Designing a minibinder against L(+)-tartrate dehydratase subunit alpha

The target is bacterial L(+)-tartrate dehydratase subunit alpha: MTTADLDTHDAQPGTVAGARQSAGSLAELTDVVARFTALISRRLPDDVTARLKELAEEETNPMATMIYQTMERNQLLAEDLKRPSCQDTGLVQIFVNVGSRFPHTEGLAEALKEAVAQATRLAPLRHNTVETFDEVNTGTNVGSKSPWIYWNVVEGSDELTLHVYLAGGGCTLPGQGRTLMPGEGYEAAMEFVLDVMTSYGLNACPPLLVGVGIGSSIDAAAFMSKLALMRPVGSHSAHPKVAELETALREAIDSIGLGPQGLGGSRSTMGVAIENAARHPSVLSVAVNTGCWSHRRGTIRFDRDLGYELVTHQGVRL

The starting design is a 64-residue minibinder: MFIIIDEQFSDDMEQGFRLIRGRRINIRRGNIKVAEEFRERARELLERSLEAGFENAQLLIDVL

Predicted structure:
Amino acid sequence: MTTADLDTHDAQPGTVAGARQSAGSLAELTDVVARFTALISRRLPDDVTARLKELAEEETNPMATMIYQTMERNQLLAEDLKRPSCQDTGLVQIFVNVGSRFPHTEGLAEALKEAVAQATRLAPLRHNTVETFDEVNTGTNVGSKSPWIYWNVVEGSDELTLHVYLAGGGCTLPGQGRTLMPGEGYEAAMEFVLDVMTSYGLNACPPLLVGVGIGSSIDAAAFMSKLALMRPVGSHSAHPKVAELETALREAIDSIGLGPQGLGGSRSTMGVAIENAARHPSVLSVAVNTGCWSHRRGTIRFDRDLGYELVTHQGVRL
Amino acid sequence: MFIIIDEQFSDDMEQGFRLIRGRRINIRRGNIKVAEEFRERARELLERSLEAGFENAQLLIDVL
Repeated sequence: MTTADLDTHDAQPGTVAGARQSAGSLAELTDVVARFTALISRRLPDDVTARLKELAEEETNPMATMIYQTMERNQLLAEDLKRPSCQDTGLVQIFVNVGSRFPHTEGLAEALKEAVAQATRLAPLRHNTVETFDEVNTGTNVGSKSPWIYWNVVEGSDELTLHVYLAGGGCTLPGQGRTLMPGEGYEAAMEFVLDVMTSYGLNACPPLLVGVGIGSSIDAAAFMSKLALMRPVGSHSAHPKVAELETALREAIDSIGLGPQGLGGSRSTMGVAIENAARHPSVLSVAVNTGCWSHRRGTIRFDRDLGYELVTHQGVRL
Repeated sequence: MFIIIDEQFSDDMEQGFRLIRGRRINIRRGNIKVAEEFRERARELLERSLEAGFENAQLLIDVL
């Protein structure tokens, strides 16, 4: 029925009711995603901000406390000056959860690529896309299969959810994967993760968010380890055995003693998230990826009419 | 890693901070001689910064 049209009393069409904002069209969705990408380059998601505050409050080492205070000042200045919070604004990656009944799929991939090019000018973002082998910077953060877009279809949904992630070089360097035989056991998988954190965790900037993928094959495990970084900080798997491992790994990684910015301190992680999948009976693949304390991810959800909500940055008007 | 031209951080403090992290990386990798060289250089820079009035340099010196 046309009741929604009859209820609009504002002389300006397209007025967004309540906290909801609207893109209205695919071209406007491009602009919205570009502005959101610029926002996440300056402002941490709400859950990361809250977690960093918690870690700072429980810190007892005076040097580590100073580092947390510097992180807070950095974020305030980035927002105030409208400048990205890190000189390495990262390589853009996008996770797309597109509902099977979402009507605006034609042209969506191109809209997202254009949004990244627009965000590169708007934020601004550093030019972090170099063509492999040719060694030519594209100047737009768009290039061969970049931004990398991970597509997932959500059966029965009419919504579109995007995770936009700015992957810094430092937090990408610890990324590792390994294929084990199941007879080696889950303990060997956890030891692999710990070995990676011990050897390479300081290539990133602690406190880290640690994403782990377990199962399927090495390619899917690597993807799951990145997907795990998109979860709310502090969340746990619904699978009780996985949730137990998330806690155990967090405690083990904290005991390494990396500390904020790697200088020592009480905590080394913001959290550990594990994503798991079924696997072939002869194979147990495990992969790990990290997010730095400046975990520049954002989640935006569009309804079928392109109204949208900033899931990770509530209260912000783009 | 910080965008701030923060008046609480001198250039010497920033370089000292990076050397402290480099020292910890090299210790974990068994490169003890390099780690000691980083410690010595970090101390020099941080002490210079402390003398220039950046009092928080002492917090970084304390972890050398």

The site includes a target helix carrying P62, M63, M66, I67, T70 and N74, the loop around S85, and a neighbouring surface around L202 and L263. The binder's N-terminal loop lies against N74 and the S85 loop, its first helix covers L202 and L263, and its third helix rests on M63 and M66.

All structures and binding effects here are computed, and none is measured. Each variant changes binder residues in the parent, meaning the best design so far.

1. The first variant combines R21Q and R24E. Binder R21 only grazes the target around L202 and Q261, while R24 packs on target L263 and hydrogen-bonds to the backbone of G257, L258 and G262. The variant is predicted to bind far less avidly than the parent, which stays. No reliable pose emerges. Glutamate cannot donate hydrogen bonds to backbone carbonyls as arginine does, a plausible cost, though the changes are not tested separately.

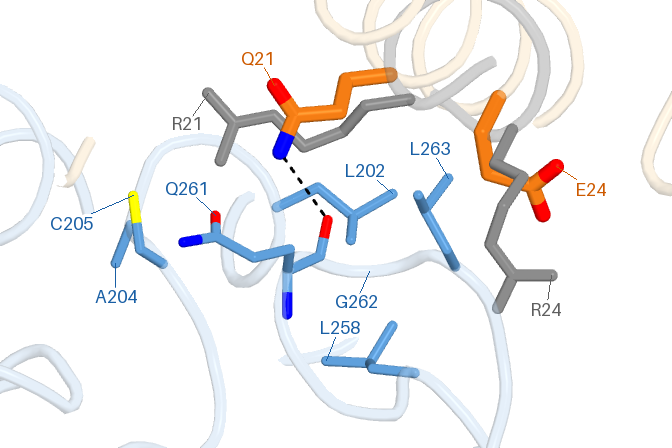
R21Q and R24E near target L202, Q261, G262 and L263, with old side chains gray, new ones orange and target residues blue. In every panel, a dashed line is a polar contact in that particular model; the text counts only contacts that most of the models share.

2. Next come F9I, F17L, R28Q and L59M. Binder F9 touches target T70; F17 touches I67, Q261 and L263; R28 bonds to the I256 backbone; and L59 touches P62, M63 and M66. Once these changes are made, the binder is expected to grip more loosely than the parent, so they are dropped. Its placement is uncertain. Losing the aromatic rings may weaken packing, but no single change can be blamed.

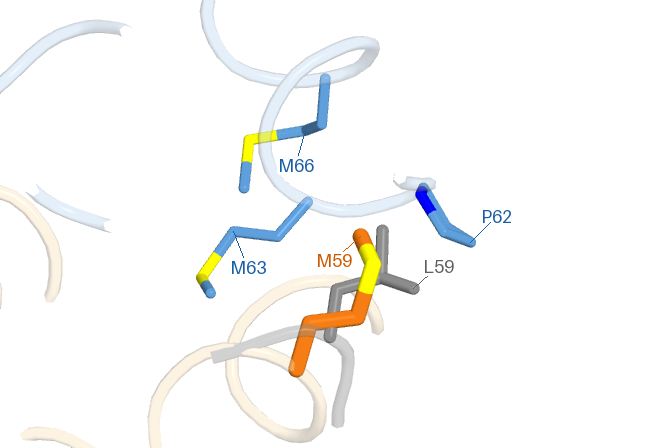
L59M beside target P62, M63 and M66.

3. This variant carries I3E, I4Y, Q8I and I27E. Binder I3 makes a backbone hydrogen bond to target N74 and packs on A78 and P84 to C86. I4 touches target R73, N74 and L77, Q8 brushes R73, and I27 has no stable contact. Relative to the parent, predicted binding improves greatly, and this becomes the new parent. E3 keeps the N74 bond, pairs backbone to backbone with target S85 and bonds to the Q87 backbone. Y4 packs on target L77, A78 and L81 and bonds to the P84 backbone, while I8 covers T70 and R73. E27 makes no steady contact. Better anchoring of the loop probably outweighs the lost salt bridge between binder D6 and target R73, though the credit belongs to the set.

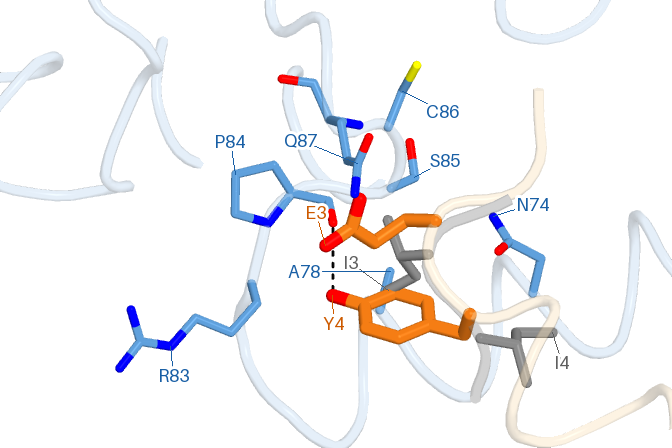
I3E and I4Y with target N74, A78 and the loop from R83 to Q87.

4. Y4W replaces the tyrosine that packs on target L77, A78 and L81. The binder with Y4W is predicted to bind about as avidly as the parent, and tyrosine is kept. Tryptophan preserves that packing and the bonds to target N74 and P84, and also touches R83. Either large ring with a hydrogen-bond donor seems to suit this spot.

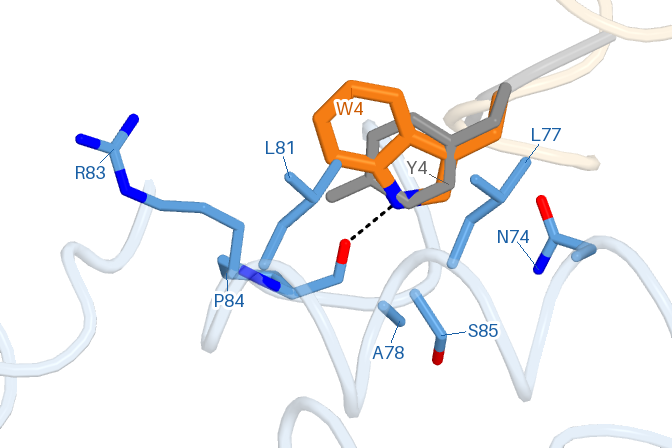
Y4W among target N74, L77, A78, L81 and P84.

5. Here the changes are E3Y, F9S, F17T and R24L. Binder E3 holds the target's S85 loop, F9 skims M66 and T70, F17 packs on I67, Q261 and L263, and R24 bonds to the backbone around G262. With these made, the modelled grip is much looser than the parent's, and the parent stands. The binder finds no dependable pose, perhaps because hydrogen bonds and hydrophobic packing are disturbed together.

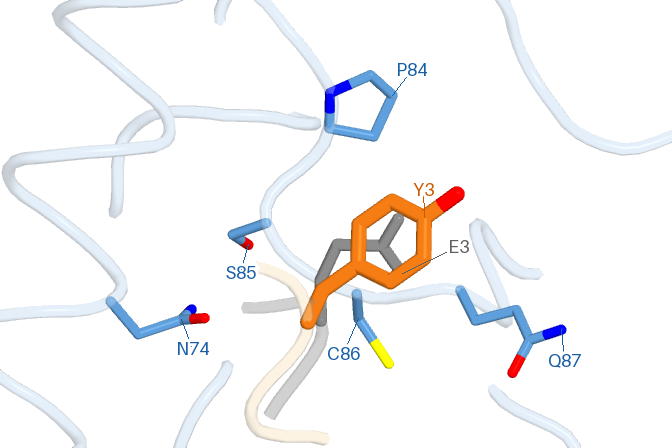
E3Y beside target N74, S85, C86 and Q87.

6. L60Q alters a third-helix leucine that packs on target M66. Against the parent, computed binding deteriorates sharply, so leucine stays. Q60 touches target M63 instead, and distant contacts suffer too: binder E3 loses its backbone pairing with S85, and R21 its bond to L202. A polar amide probably suits this methionine patch poorly and unsettles the whole binder.

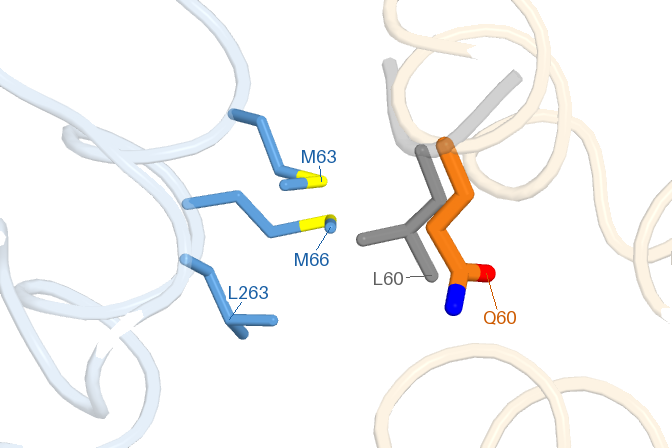
L60Q near target M63, M66 and L263.

7. Now take F2L, R21G, R28I and V63W. Binder F2 nestles among target T70, M71, N74, Q261 and W293. R21 bonds to the target backbone at L202, A204 and Q261, R28 does so at I256, and V63 touches M63. This binder should, by prediction, bind far less avidly than the parent, and it is set aside. No pose is trustworthy. An underfilled pocket, lost arginine bonds or crowding by tryptophan could each contribute.

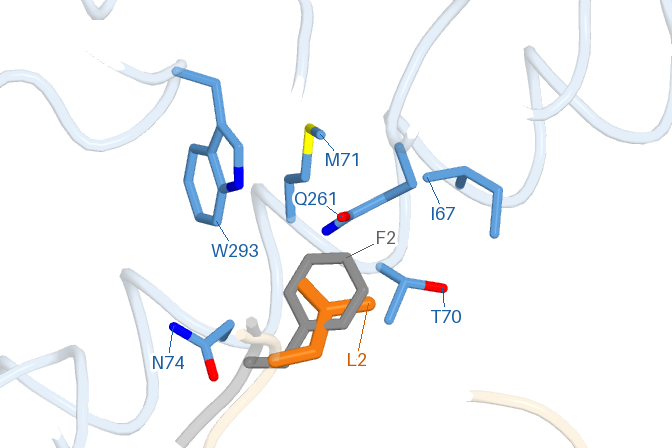
F2L among target T70, M71, N74, Q261 and W293.

8. M1Y is paired with Y4V. Binder M1 lightly touches target S85, C86, C205 and Q261, while Y4 spans L77, A78 and L81 and bonds to P84. Once both are made, the binder is expected to grip much more loosely than the parent, so neither is kept. Y1 packs on target C205, but V4 loses A78, L81 and the P84 bond. Valine is probably too short, although M1Y may share the blame.

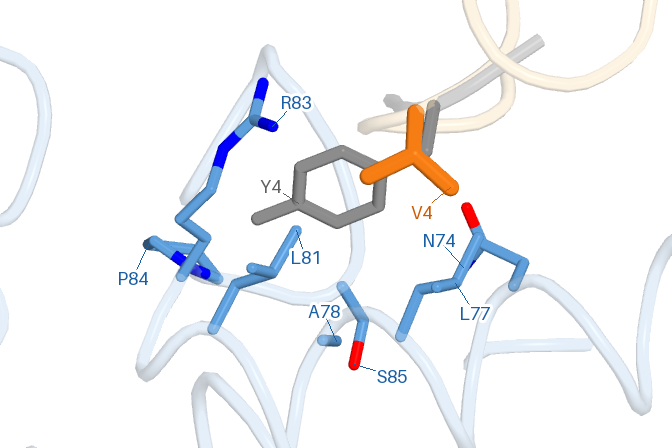
Y4V with target N74, L77, A78, L81 and P84.

9. I20A and R23Y both fall in the first helix, where I20 packs on target L263 and R23 has no lasting contact. Relative to the parent, predicted binding improves, and both are carried forward. A20 hardly reaches L263, and Y23 makes no steady contact. Binder R28 now packs on target L202 and L258 and Y4 bonds to the R83 backbone, while R24 gives up its bonds to G257 and L258. The helix may settle differently, but the responsible change is unknown.

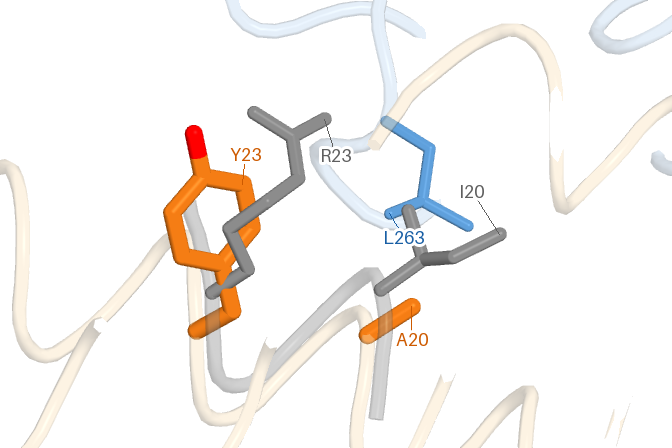
I20A and R23Y, shown with target L263.

10. This variant makes Y4I, F17L, V34I and A35S. Binder Y4 packs on target L77, A78 and L81 and bonds to R83 and P84, and F17 touches I67, Q261 and L263. V34 and A35 have no regular target contact. The variant is modelled to bind far less avidly than the parent, which is retained. I4 loses L81 and the R83 and P84 bonds, and L17 keeps only L263. The two missing rings are the likeliest cause.

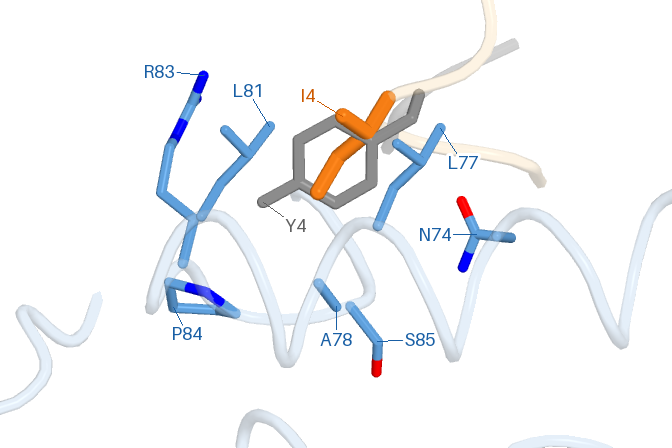
Y4I beside target L77, A78, L81, R83 and P84.

11. E7D shortens a side chain resting on target L77, and K33E reverses a charge with no steady target contact. With both made, the predicted grip is looser than the parent's, and they are dropped. D7 forms a salt bridge with target R73, but binder E3 loses its pairing with S85 and F2 its packing on N74. The new bridge may come at the cost of the loop's fit, though an effect of K33E cannot be excluded.

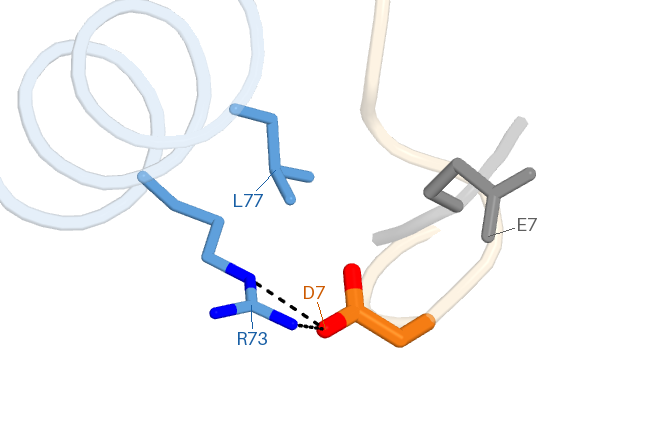
E7D with target R73 and L77.

12. Here Y4I and F17L accompany R18F and R28F. Binder Y4 and F17 sit as in variant 10, R18 grazes target Q87, and R28 packs on L202 and L258. Against the parent, computed binding deteriorates greatly, so the parent remains. I4 merely brushes target N74, and L17 again holds only L263. F18 has no stable contact, while F28 preserves the arginine's packing. The repeated pattern points to the rings at 4 and 17 without separating them.

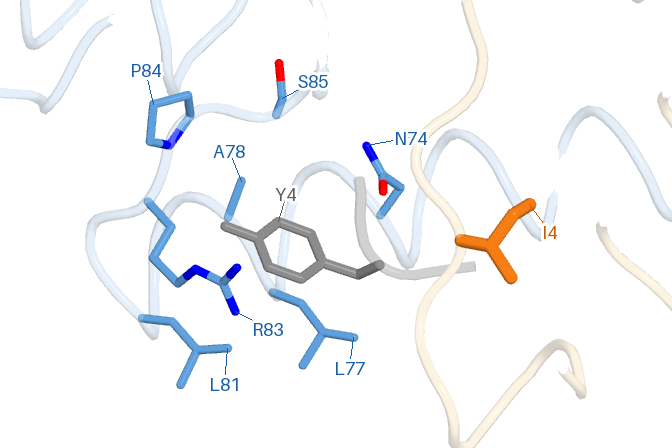
Y4I near target N74, L77, A78 and L81.

13. N56Y changes an asparagine that lies on target M66. The binder with N56Y is expected to bind less avidly than the parent, and asparagine stays. Tyrosine still packs on M66 but gains no new partner, and binder R21 loses a hydrogen bond to target Q261. The extra bulk may nudge the binder, though the contacts explain little.

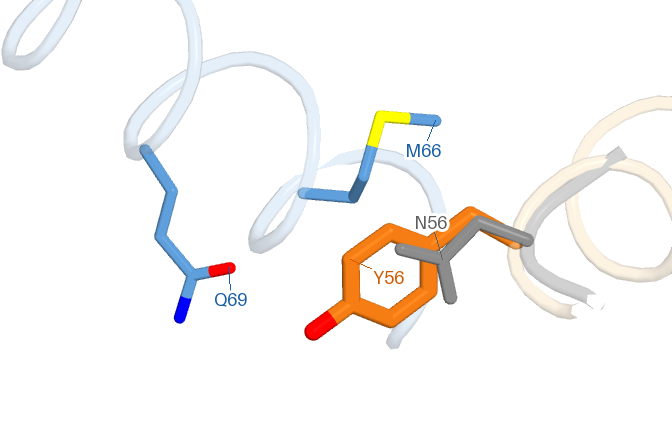
N56Y beside target M66 and Q69.

14. R21H comes with N56L, L59H and L60R. Binder R21 bonds to target L202, A204 and Q261, while the other three cover M66, with the leucines also on M63. Once these are made, the binder is predicted to grip far more loosely than the parent, so none is kept. No convincing pose is found. Polar replacements on the methionine patch echo L60Q, and histidine probably lacks arginine's reach.

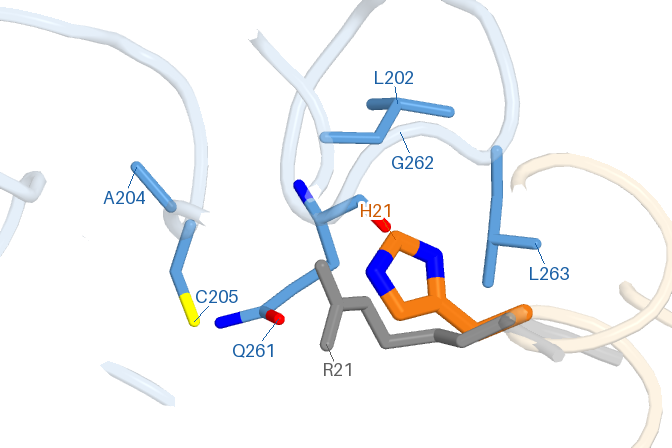
R21H, laid onto the parent's pose, near target L202, A204, Q261 and L263.

15. E14A replaces a first-helix glutamate with no steady target contact. Relative to the parent, predicted binding improves, and the change is adopted. A14 has no steady contact either; binder R21 gains packing on target Q261, and E7 leaves L77. These shifts do not clearly explain the gain. Alanine's preference for helices, or the removal of a negative charge, may help.

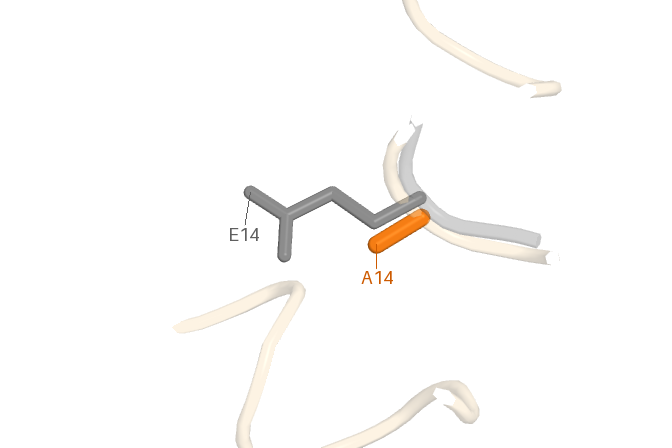
E14A, with no target residue close enough to draw.

16. R18I replaces an arginine that has no stable target contact in this parent. The binder with R18I is computed to bind less avidly than the parent, so arginine stays. Isoleucine makes no steady contact either, so the interface offers no explanation. A beta-branched hydrophobic residue may simply suit this helix position less well.

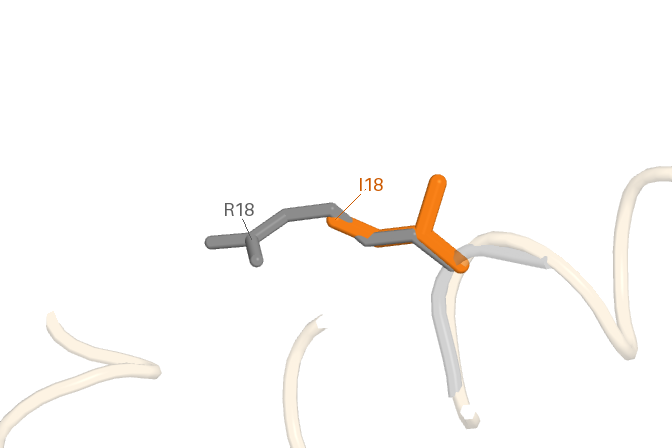
R18I, with no target residue near enough to show.

The best design is variant 15, which carries I3E, I4Y, Q8I, E14A, I20A, R23Y and I27E. Its interface is modelled with confidence, and it is predicted to bind far better than the start.

Its sequence is: MFEYIDEIFSDDMAQGFRLARGYRINERRGNIKVAEEFRERARELLERSLEAGFENAQLLIDVL

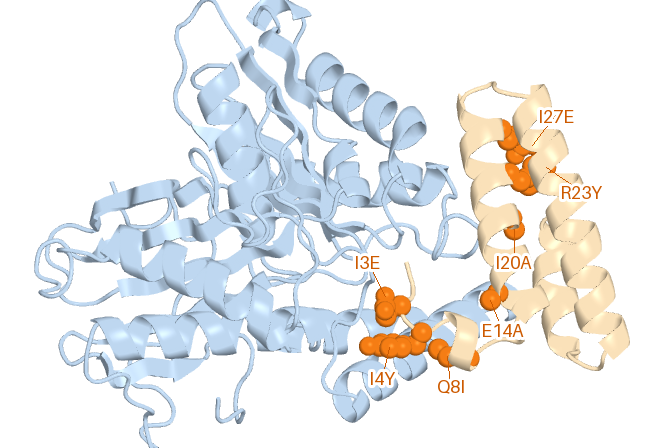
The final complex, with the target pale blue, the binder pale orange and side chains that differ from the start as orange spheres.

For this target, the predictions favor a well-anchored N-terminal loop. Binder F2 fills the pocket by target M71 and W293, E3 pairs with the S85 loop, and I8 covers T70 and R73. Position 4 does best with tyrosine or tryptophan, which reach target L81 and bond to the P84 backbone.

In the first helix, they favor F17 against target I67 and L263, R21 donating hydrogen bonds around L202 and Q261, and R24 and R28 packing on L263, L202 and L258, although none of these is tested alone. Alanine is favored at 14 and arginine at 18, despite their lack of steady contacts. In the third helix, hydrophobic L59, L60 and V63 cover the target's M63 and M66 patch, with the clearest evidence for L60.

The predictions argue against smaller aliphatic residues at 4 or 17, a polar residue at 60, tyrosine at 56, and trading the loop's backbone pairing for a salt bridge to target R73.